Researcher: The target is an antitoxin Xre/MbcA/ParS toxin-binding domain-containing protein.

Target sequence: MGKALKSRPRATPKKVDGADDCPTHRGESRSAAHPRGNVIGAFLAMPPIEQAQQIRQGMDANVARSVSKDLLKVSLPVLLRSLRLSPSVVRRKISSCKPLSASESDLIARTVLIHELATDVLENPKLASEWMLKRNIHLRDEAPLDLLDTQTGYDCVRSILLRLAYGVCA

Starting minibinder: MVRSLKEFLKEKGPTNEEEIREAIREYARELERAARELEERGEDPALVRELREEISLLNYILEMMEERANS

Modelled complex:
Amino acid sequence: MGKALKSRPRATPKKVDGADDCPTHRGESRSAAHPRGNVIGAFLAMPPIEQAQQIRQGMDANVARSVSKDLLKVSLPVLLRSLRLSPSVVRRKISSCKPLSASESDLIARTVLIHELATDVLENPKLASEWMLKRNIHLRDEAPLDLLDTQTGYDCVRSILLRLAYGVCA
Amino acid sequence: MVRSLKEFLKEKGPTNEEEIREAIREYARELERAARELEERGEDPALVRELREEISLLNYILEMMEERANS
Repeated sequence: MGKALKSRPRATPKKVDGADDCPTHRGESRSAAHPRGNVIGAFLAMPPIEQAQQIRQGMDANVARSVSKDLLKVSLPVLLRSLRLSPSVVRRKISSCKPLSASESDLIARTVLIHELATDVLENPKLASEWMLKRNIHLRDEAPLDLLDTQTGYDCVRSILLRLAYGVCA
Repeated sequence: MVRSLKEFLKEKGPTNEEEIREAIREYARELERAARELEERGEDPALVRELREEISLLNYILEMMEERANS
């Protein structure tokens, strides 16, 4: 029975110009396949323990650019200033293809996780982005994004979203 | 029992931002009625405070959405 194999002379790197981002061999039901460049979606699909490991190892520094452009629709310097990250350090890591540190990755991950929760509550990712960027009197006139630089600020923002998600209990 | 905003939106099924805004407005009005009824009977002041806080959060979201519609 073996499937033989034509195997593959493995040596090959099939990817020559493989700009194809996913040569998944068999098309089974792969509704989870993420089109190229969806690093944010791949992170969100990980179970929490794997998310923590990715943060500890360091995320690809380009994820900061994806978060600013694709998720929040703000410039990279605006995102980095809100998270209290050094723009020069992060831009240098992007240009030299080095990963973010664990602490830098944690701040980016908090942003992604809050956006996903806000999208889930509001049913609209654009509204979630706007909510994260707008100053909010319930946060002492700070934007939710600006509070993510500390764990306590993150917990506060998350708690507001969970209250909206689960309502007031009698 | 008051449903959460998330449950309310899932049930209404809005398909665009205007429908989301109207659904949030409708939900806020339901919470406002519940809070006023408890206030009029003098019942459960802690729940009234929590309802008023949630109404305030919803009104903030509505104001945000209205500012975008008028810009």

All structures and effects on binding here are computed estimates, and none has been tested by experiment.

What does E17P do in the binder's second helix?

Modeller: It is predicted to impair binding. E17 only grazes target N124 and K126, so there is little contact to lose. Proline lacks a backbone NH and may disturb the helix, but the mutant has no reliable pose to confirm that.

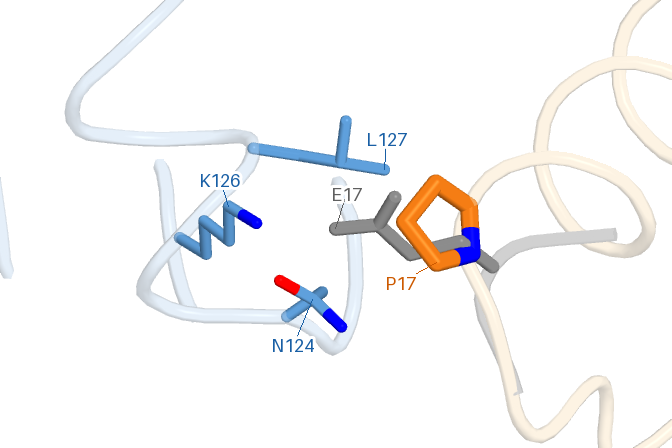
E17P beside target N124, K126 and L127, with the old side chain gray, the new one orange and target residues blue. Dashes in these pictures mark polar contacts in a single prediction; some don't hold up in repeat predictions, and the text doesn't count them.

Researcher: What about L5A, L9M and E53M together?

Modeller: Predicted affinity falls sharply. In the parent sequence, L5 rests on target L164 and shares a backbone hydrogen bond with it, L9 lies against L122 and E123, and E53 forms a salt bridge with R163. Alanine may leave a cavity at position 5, but the new pose is uncertain and the effects cannot be separated.

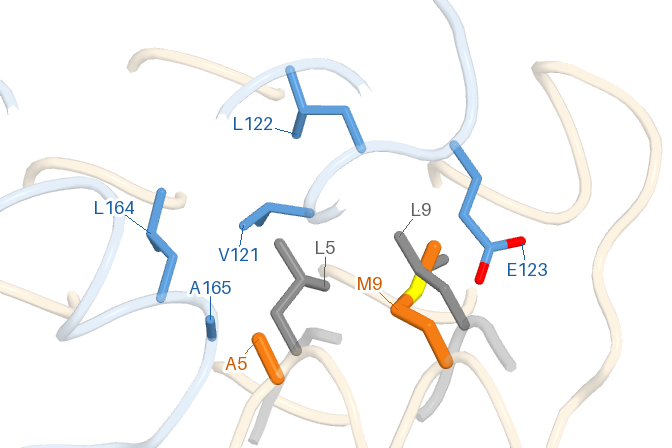
L5A and L9M with target V121, L122, E123, L164 and A165.

Researcher: How does the combination of K6A, E54L and R68Y fare?

Modeller: It ranks worse. K6A and R68Y remove the charges that pair with target D120 and E130, while E54L changes a residue lying against target V168. Losing those salt bridges could be costly, though without a dependable pose I cannot single out a mutation.

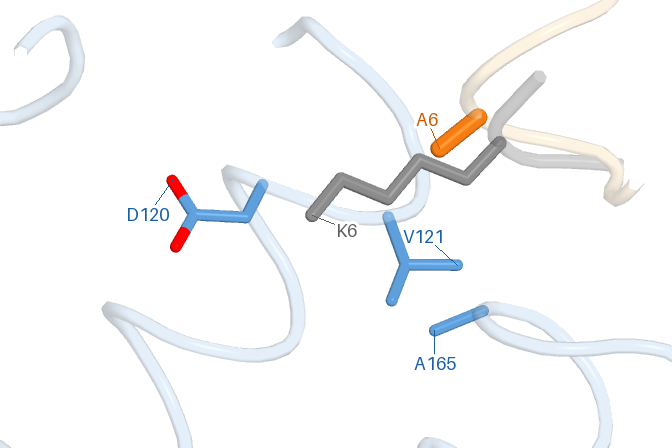
K6A with target D120, V121 and A165.

Researcher: And L9R alone, in the first helix?

Modeller: The modelled interaction gets weaker. Arginine might seem a partner for target E123, but L9 also touches the hydrophobic L122, where a charge may fit poorly. That is an inference from the parent sequence, since the mutant's placement is unresolved.

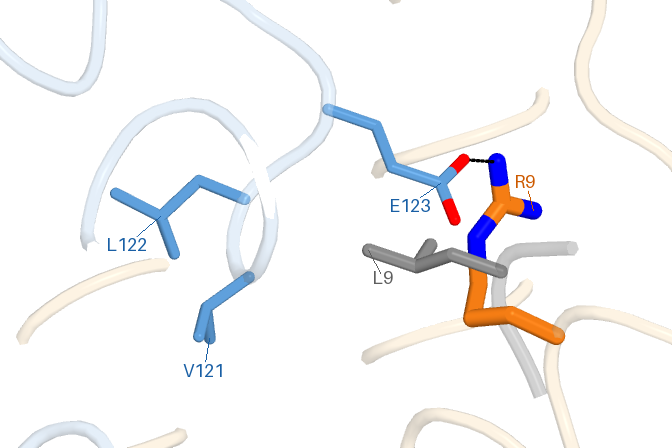
L9R with target V121, L122 and E123.

Researcher: What happens with I20A, E53M and L58I?

Modeller: The ranking is essentially unchanged. A20 gives up the isoleucine's contacts with target N124 and L127, and binder L9 loses E123, while I58 sits more firmly on target L164. M53 lies against target R163, whose salt bridge passes to binder E50. Gains and losses may cancel, and a charge at 53 appears dispensable here.

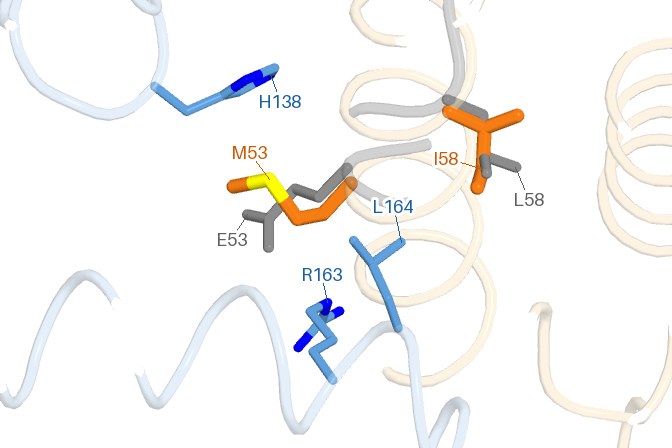
E53M and L58I with target H138, R163 and L164.

Researcher: The next trial combines K10P, I20V and E67R.

Modeller: That is computed to be strongly unfavorable, with no trustworthy pose. K10P removes a salt bridge to target E123 and puts proline in a helix. I20V shortens a side chain touching target N124 and L127. E67R turns the partner of target K134 into a like charge. Any of these could contribute.

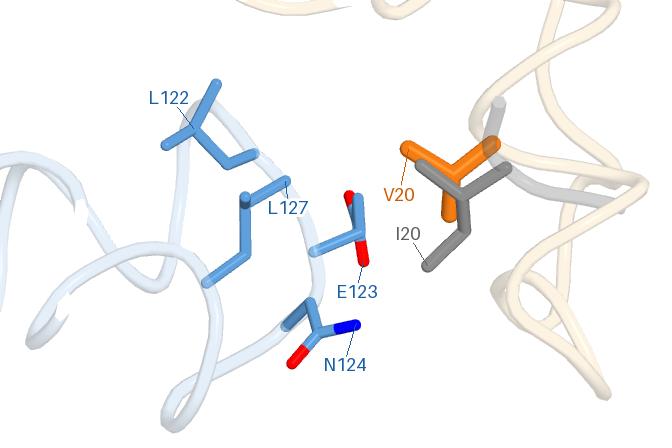
I20V with target L122, E123, N124 and L127.

Researcher: What does M64K do in the third helix?

Modeller: Predicted affinity falls. M64 nestles among target E130, W131 and K134. Lysine is similarly long, but probably suits the tryptophan ring less well and brings a positive charge near K134. Its actual position cannot be established.

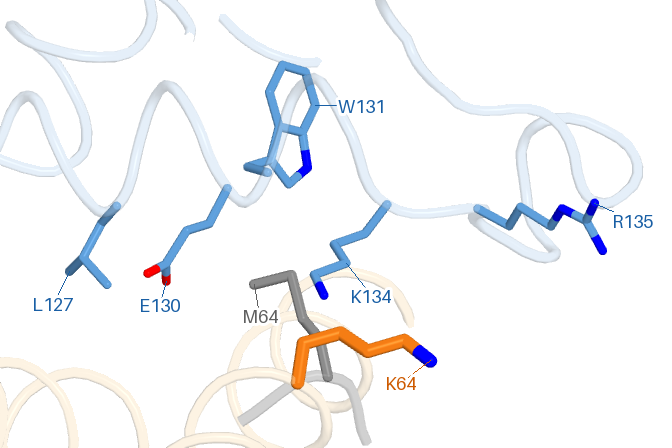
M64K with target L127, E130, W131, K134 and R135.

Researcher: And M64R, together with E50N and M65I?

Modeller: This set ranks worse and yields no reliable pose. Originally, E50 touches target V168 and makes a backbone hydrogen bond with R163, and M65 covers target L127. The result fits a dislike of positive charge at 64, although the other mutations could also be responsible.

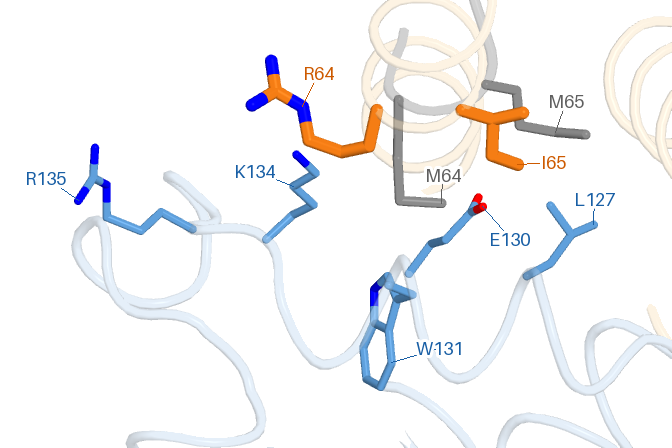
M64R and M65I with target L127, E130, W131, K134 and R135.

Researcher: What comes of K10R?

Modeller: Predicted binding stays about level. R10 retains the salt bridge to target E123 and also reaches D120. Elsewhere, binder S56 settles against target H138, while E50 loses its hydrogen bond with R163. An added ion pair need not help, perhaps because water competes for these charges.

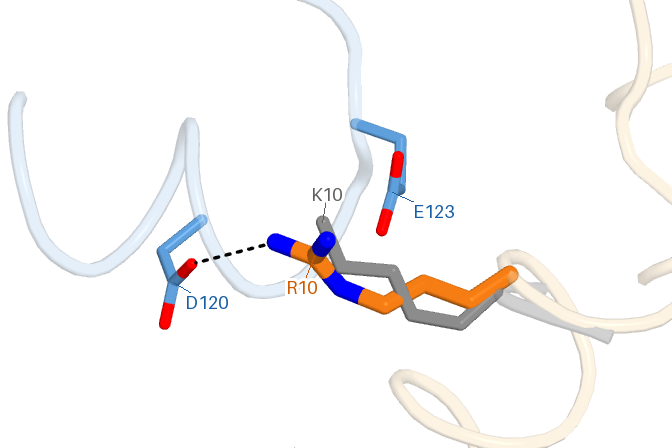
K10R with target D120 and E123.

Researcher: What about E54L by itself?

Modeller: It is predicted to improve binding greatly, and the mutant becomes the parent sequence. The glutamate lay against target V168, whereas leucine reaches L164. Replacing a charge beside these hydrophobic residues probably makes them easier to bury.

The first helix adjusts too. Binder L5 switches its backbone hydrogen bond from target L164 to A165, S4 releases A165, and K6 gains contact with Y166. The earlier loss with K6A, E54L and R68Y therefore probably came from the other mutations.

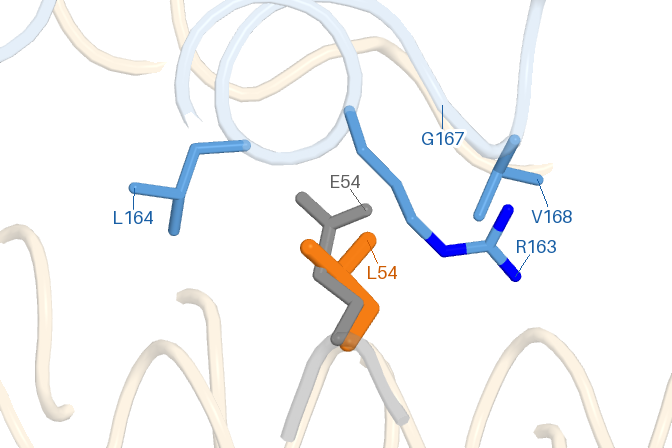
E54L with target R163, L164, G167 and V168.

Researcher: From there, how do S4Q, E50L and R68L do?

Modeller: The modelled interaction gets much weaker. Q4 keeps the serine's contact with target Y166 but loses C169. Position 50 only brushes target G167 either way. L68 still touches target E130 but cannot form a salt bridge. Binder L5 also loses its hold on L164 and A165, so the cost may come from both ends of the interface.

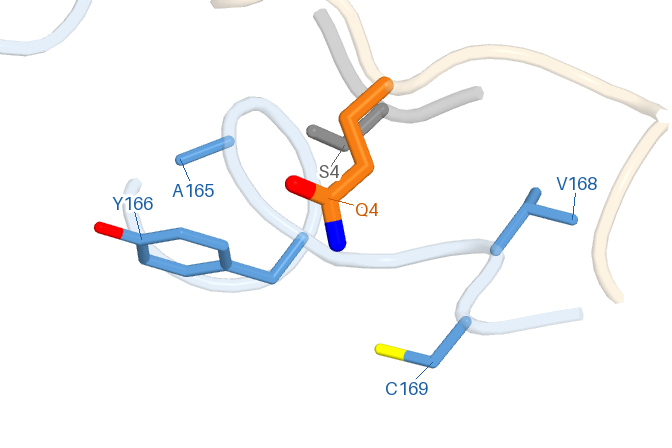
S4Q with target A165, Y166, V168 and C169.

Researcher: And K6M, E53I and E67Y?

Modeller: They are computed to be unfavorable together. All replace charged residues, removing their salt bridges to target D120, R163 and K134 respectively. M6 and I53 still lie against the target, but Y67 scarcely reaches it. Binder E50 takes over R163, while L5 loses its hydrogen bond with A165. The new packing apparently does not repay the losses.

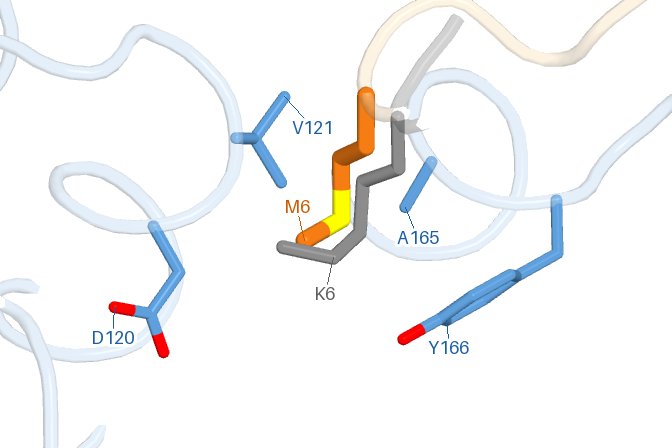
K6M with target D120, V121, A165 and Y166.

Researcher: What is the outcome for S4P, I20V and Y60E?

Modeller: The design ranks far worse. Y60 spreads across target K134, N136 and H138 and hydrogen-bonds to the backbone of R135. E60 instead touches I137 and bonds to its backbone. P4 loses target C169, V20 has no lasting contact, and the bond between binder L5 and target A165 disappears. Losing the broad aromatic ring is a plausible cause, though this trial does not isolate it.

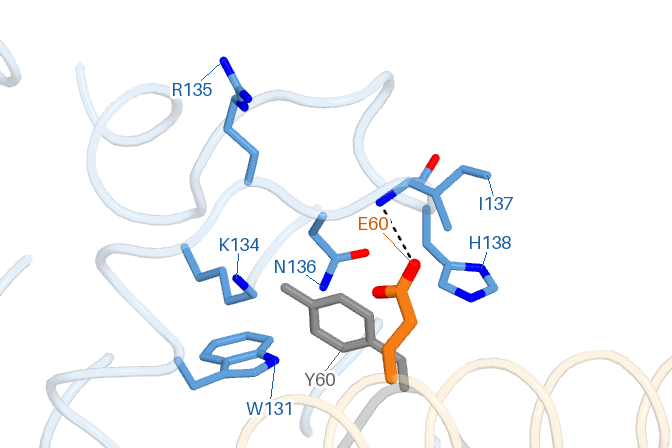
Y60E with target W131, K134, R135, N136, I137 and H138.

Researcher: Does L47M make a difference?

Modeller: Predicted affinity hardly moves. Leucine just skims target V168, and the longer methionine rests against it. That extra contact may be too peripheral to matter.

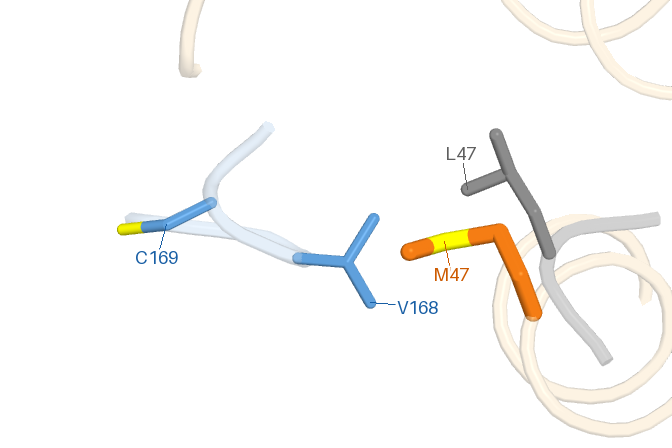
L47M with target V168 and C169.

Researcher: What about K6R?

Modeller: It is predicted to impair binding severely. Arginine preserves the salt bridge to target D120 but loses the lysine's packing against A165 and Y166. Binder S4 bonds to A165 in place of L5, while L57 and Y60 lose contact with target R163 and H138. The broader guanidinium group may shift how the binder sits, so charge alone seems insufficient here.

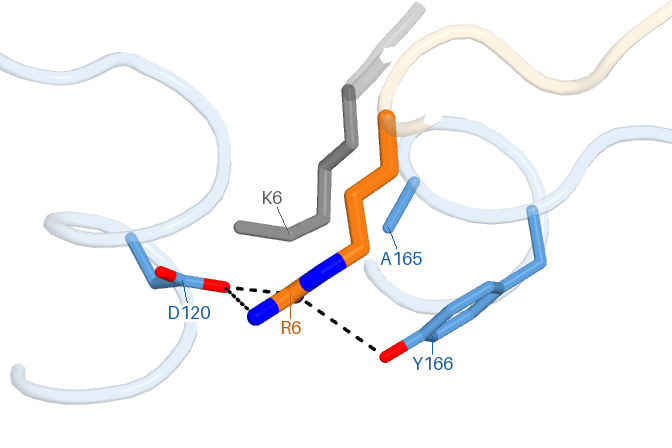
K6R with target D120, A165 and Y166.

Researcher: How do E50D, E67P and R68E fare?

Modeller: Predicted affinity drops steeply. P67 and E68 no longer engage the target, so the salt bridges to K134 and E130 are gone. Proline may distort the helix, and E68 may repel E130. Binder L57, Y60 and I61 lose interactions as well. D50 reaches target V168 and binder E17 pairs with K126, apparently without compensating.

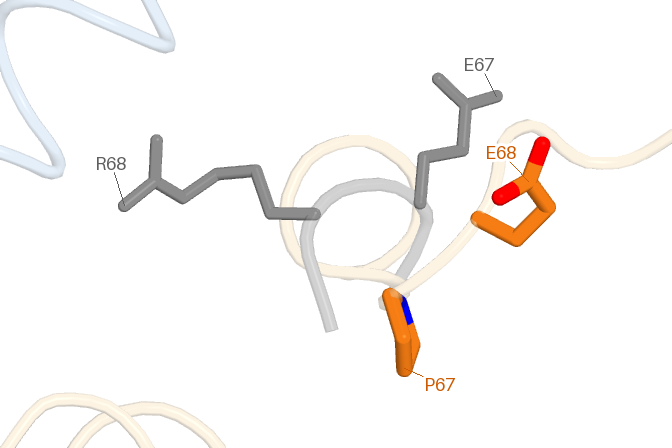
R68E and E67P, with the old binder laid onto the new pose and no target residue close enough to be drawn.

Researcher: What does L5F do?

Modeller: It is computed to be favorable and is carried into the parent sequence. Phenylalanine keeps the contact with target L164 and the backbone bond with A165, and adds packing against V121 and A165. The larger ring probably fills this hydrophobic patch better. Farther off, binder I20 gains target L127 as M64 loses it, and L57 loses I160.

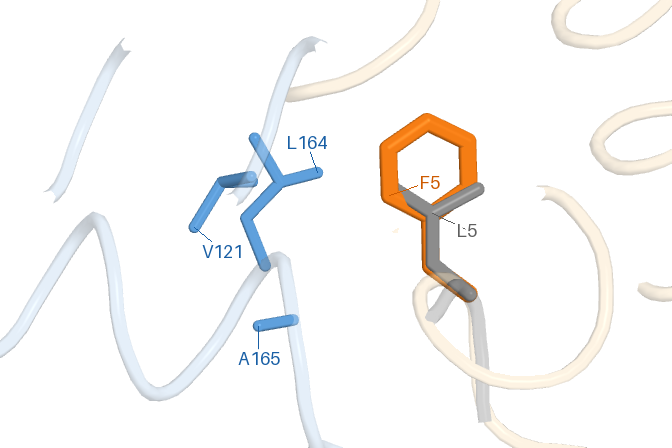
L5F with target V121, L164 and A165.

Researcher: And L9M, L47R and L54V on that background?

Modeller: The modelled interaction gets stronger, and all are kept. M9 touches target E123 as leucine did. L47 had no steady contact, whereas R47 hydrogen-bonds to the backbone of target C169. Position 54 stays nonpolar, with valine covering target G167 and V168 where leucine covered L164 and V168. Binder L31 now meets V168 too. The target's terminal loop may be held better, but no single mutation can take the credit.

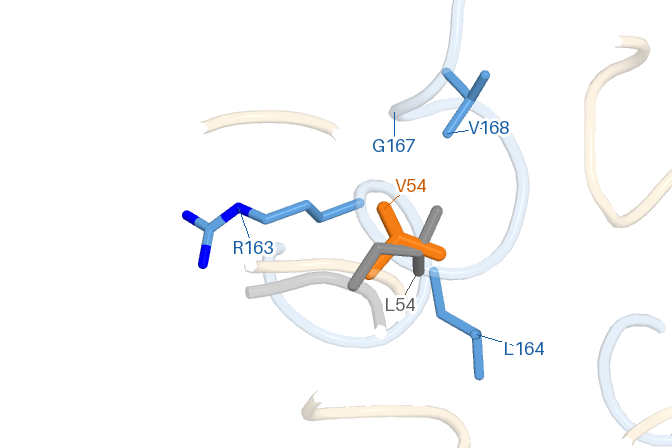
L54V with target R163, L164, G167 and V168.

Researcher: Which design is best overall?

Modeller: This latest one, carrying L5F, L9M, L47R and E54V relative to the start. It ranks far better than the starting minibinder, and its interface is predicted with confidence.

Final sequence: MVRSFKEFMKEKGPTNEEEIREAIREYARELERAARELEERGEDPARVRELREVISLLNYILEMMEERANS

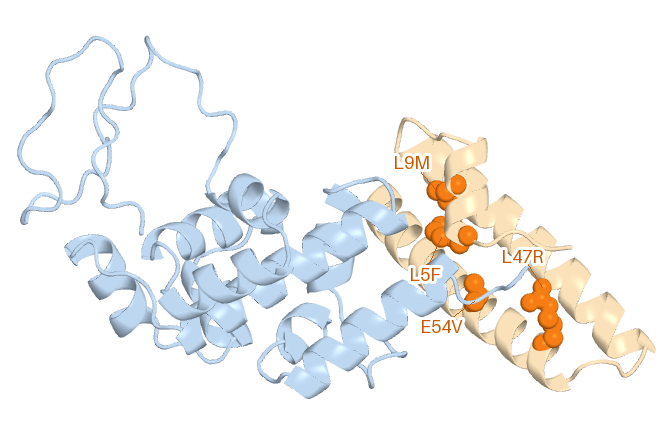
The whole final complex, with the target pale blue, the binder pale orange and side chains that differ from the start as orange spheres.

Researcher: So what does this target want from a binder?

Modeller: The predictions favor nonpolar cover over target L164 and V168, with leucine or valine at binder position 54, supported by L31, L51, L57 and L58. They favor phenylalanine at 5, against target V121, L164 and A165, and lysine at 6, which both pairs with D120 and lies along A165 and Y166.

Along the third helix, the best model keeps aromatic Y60 and flexible M64 around target W131, with I61 on L122 and M65 on L127. Binder E67 and R68 complement target K134 and E130, and R47 offers a hydrogen bond to C169, though their individual contributions remain uncertain.

The predictions argue against glutamate at 54, arginine at 6 or 9, lysine at 64 and proline at 17. Combinations that removed Y60, reversed the charge at 67 or 68, or put proline into a helix also ranked worse. Extra contacts at the rim are not enough in themselves to raise predicted affinity.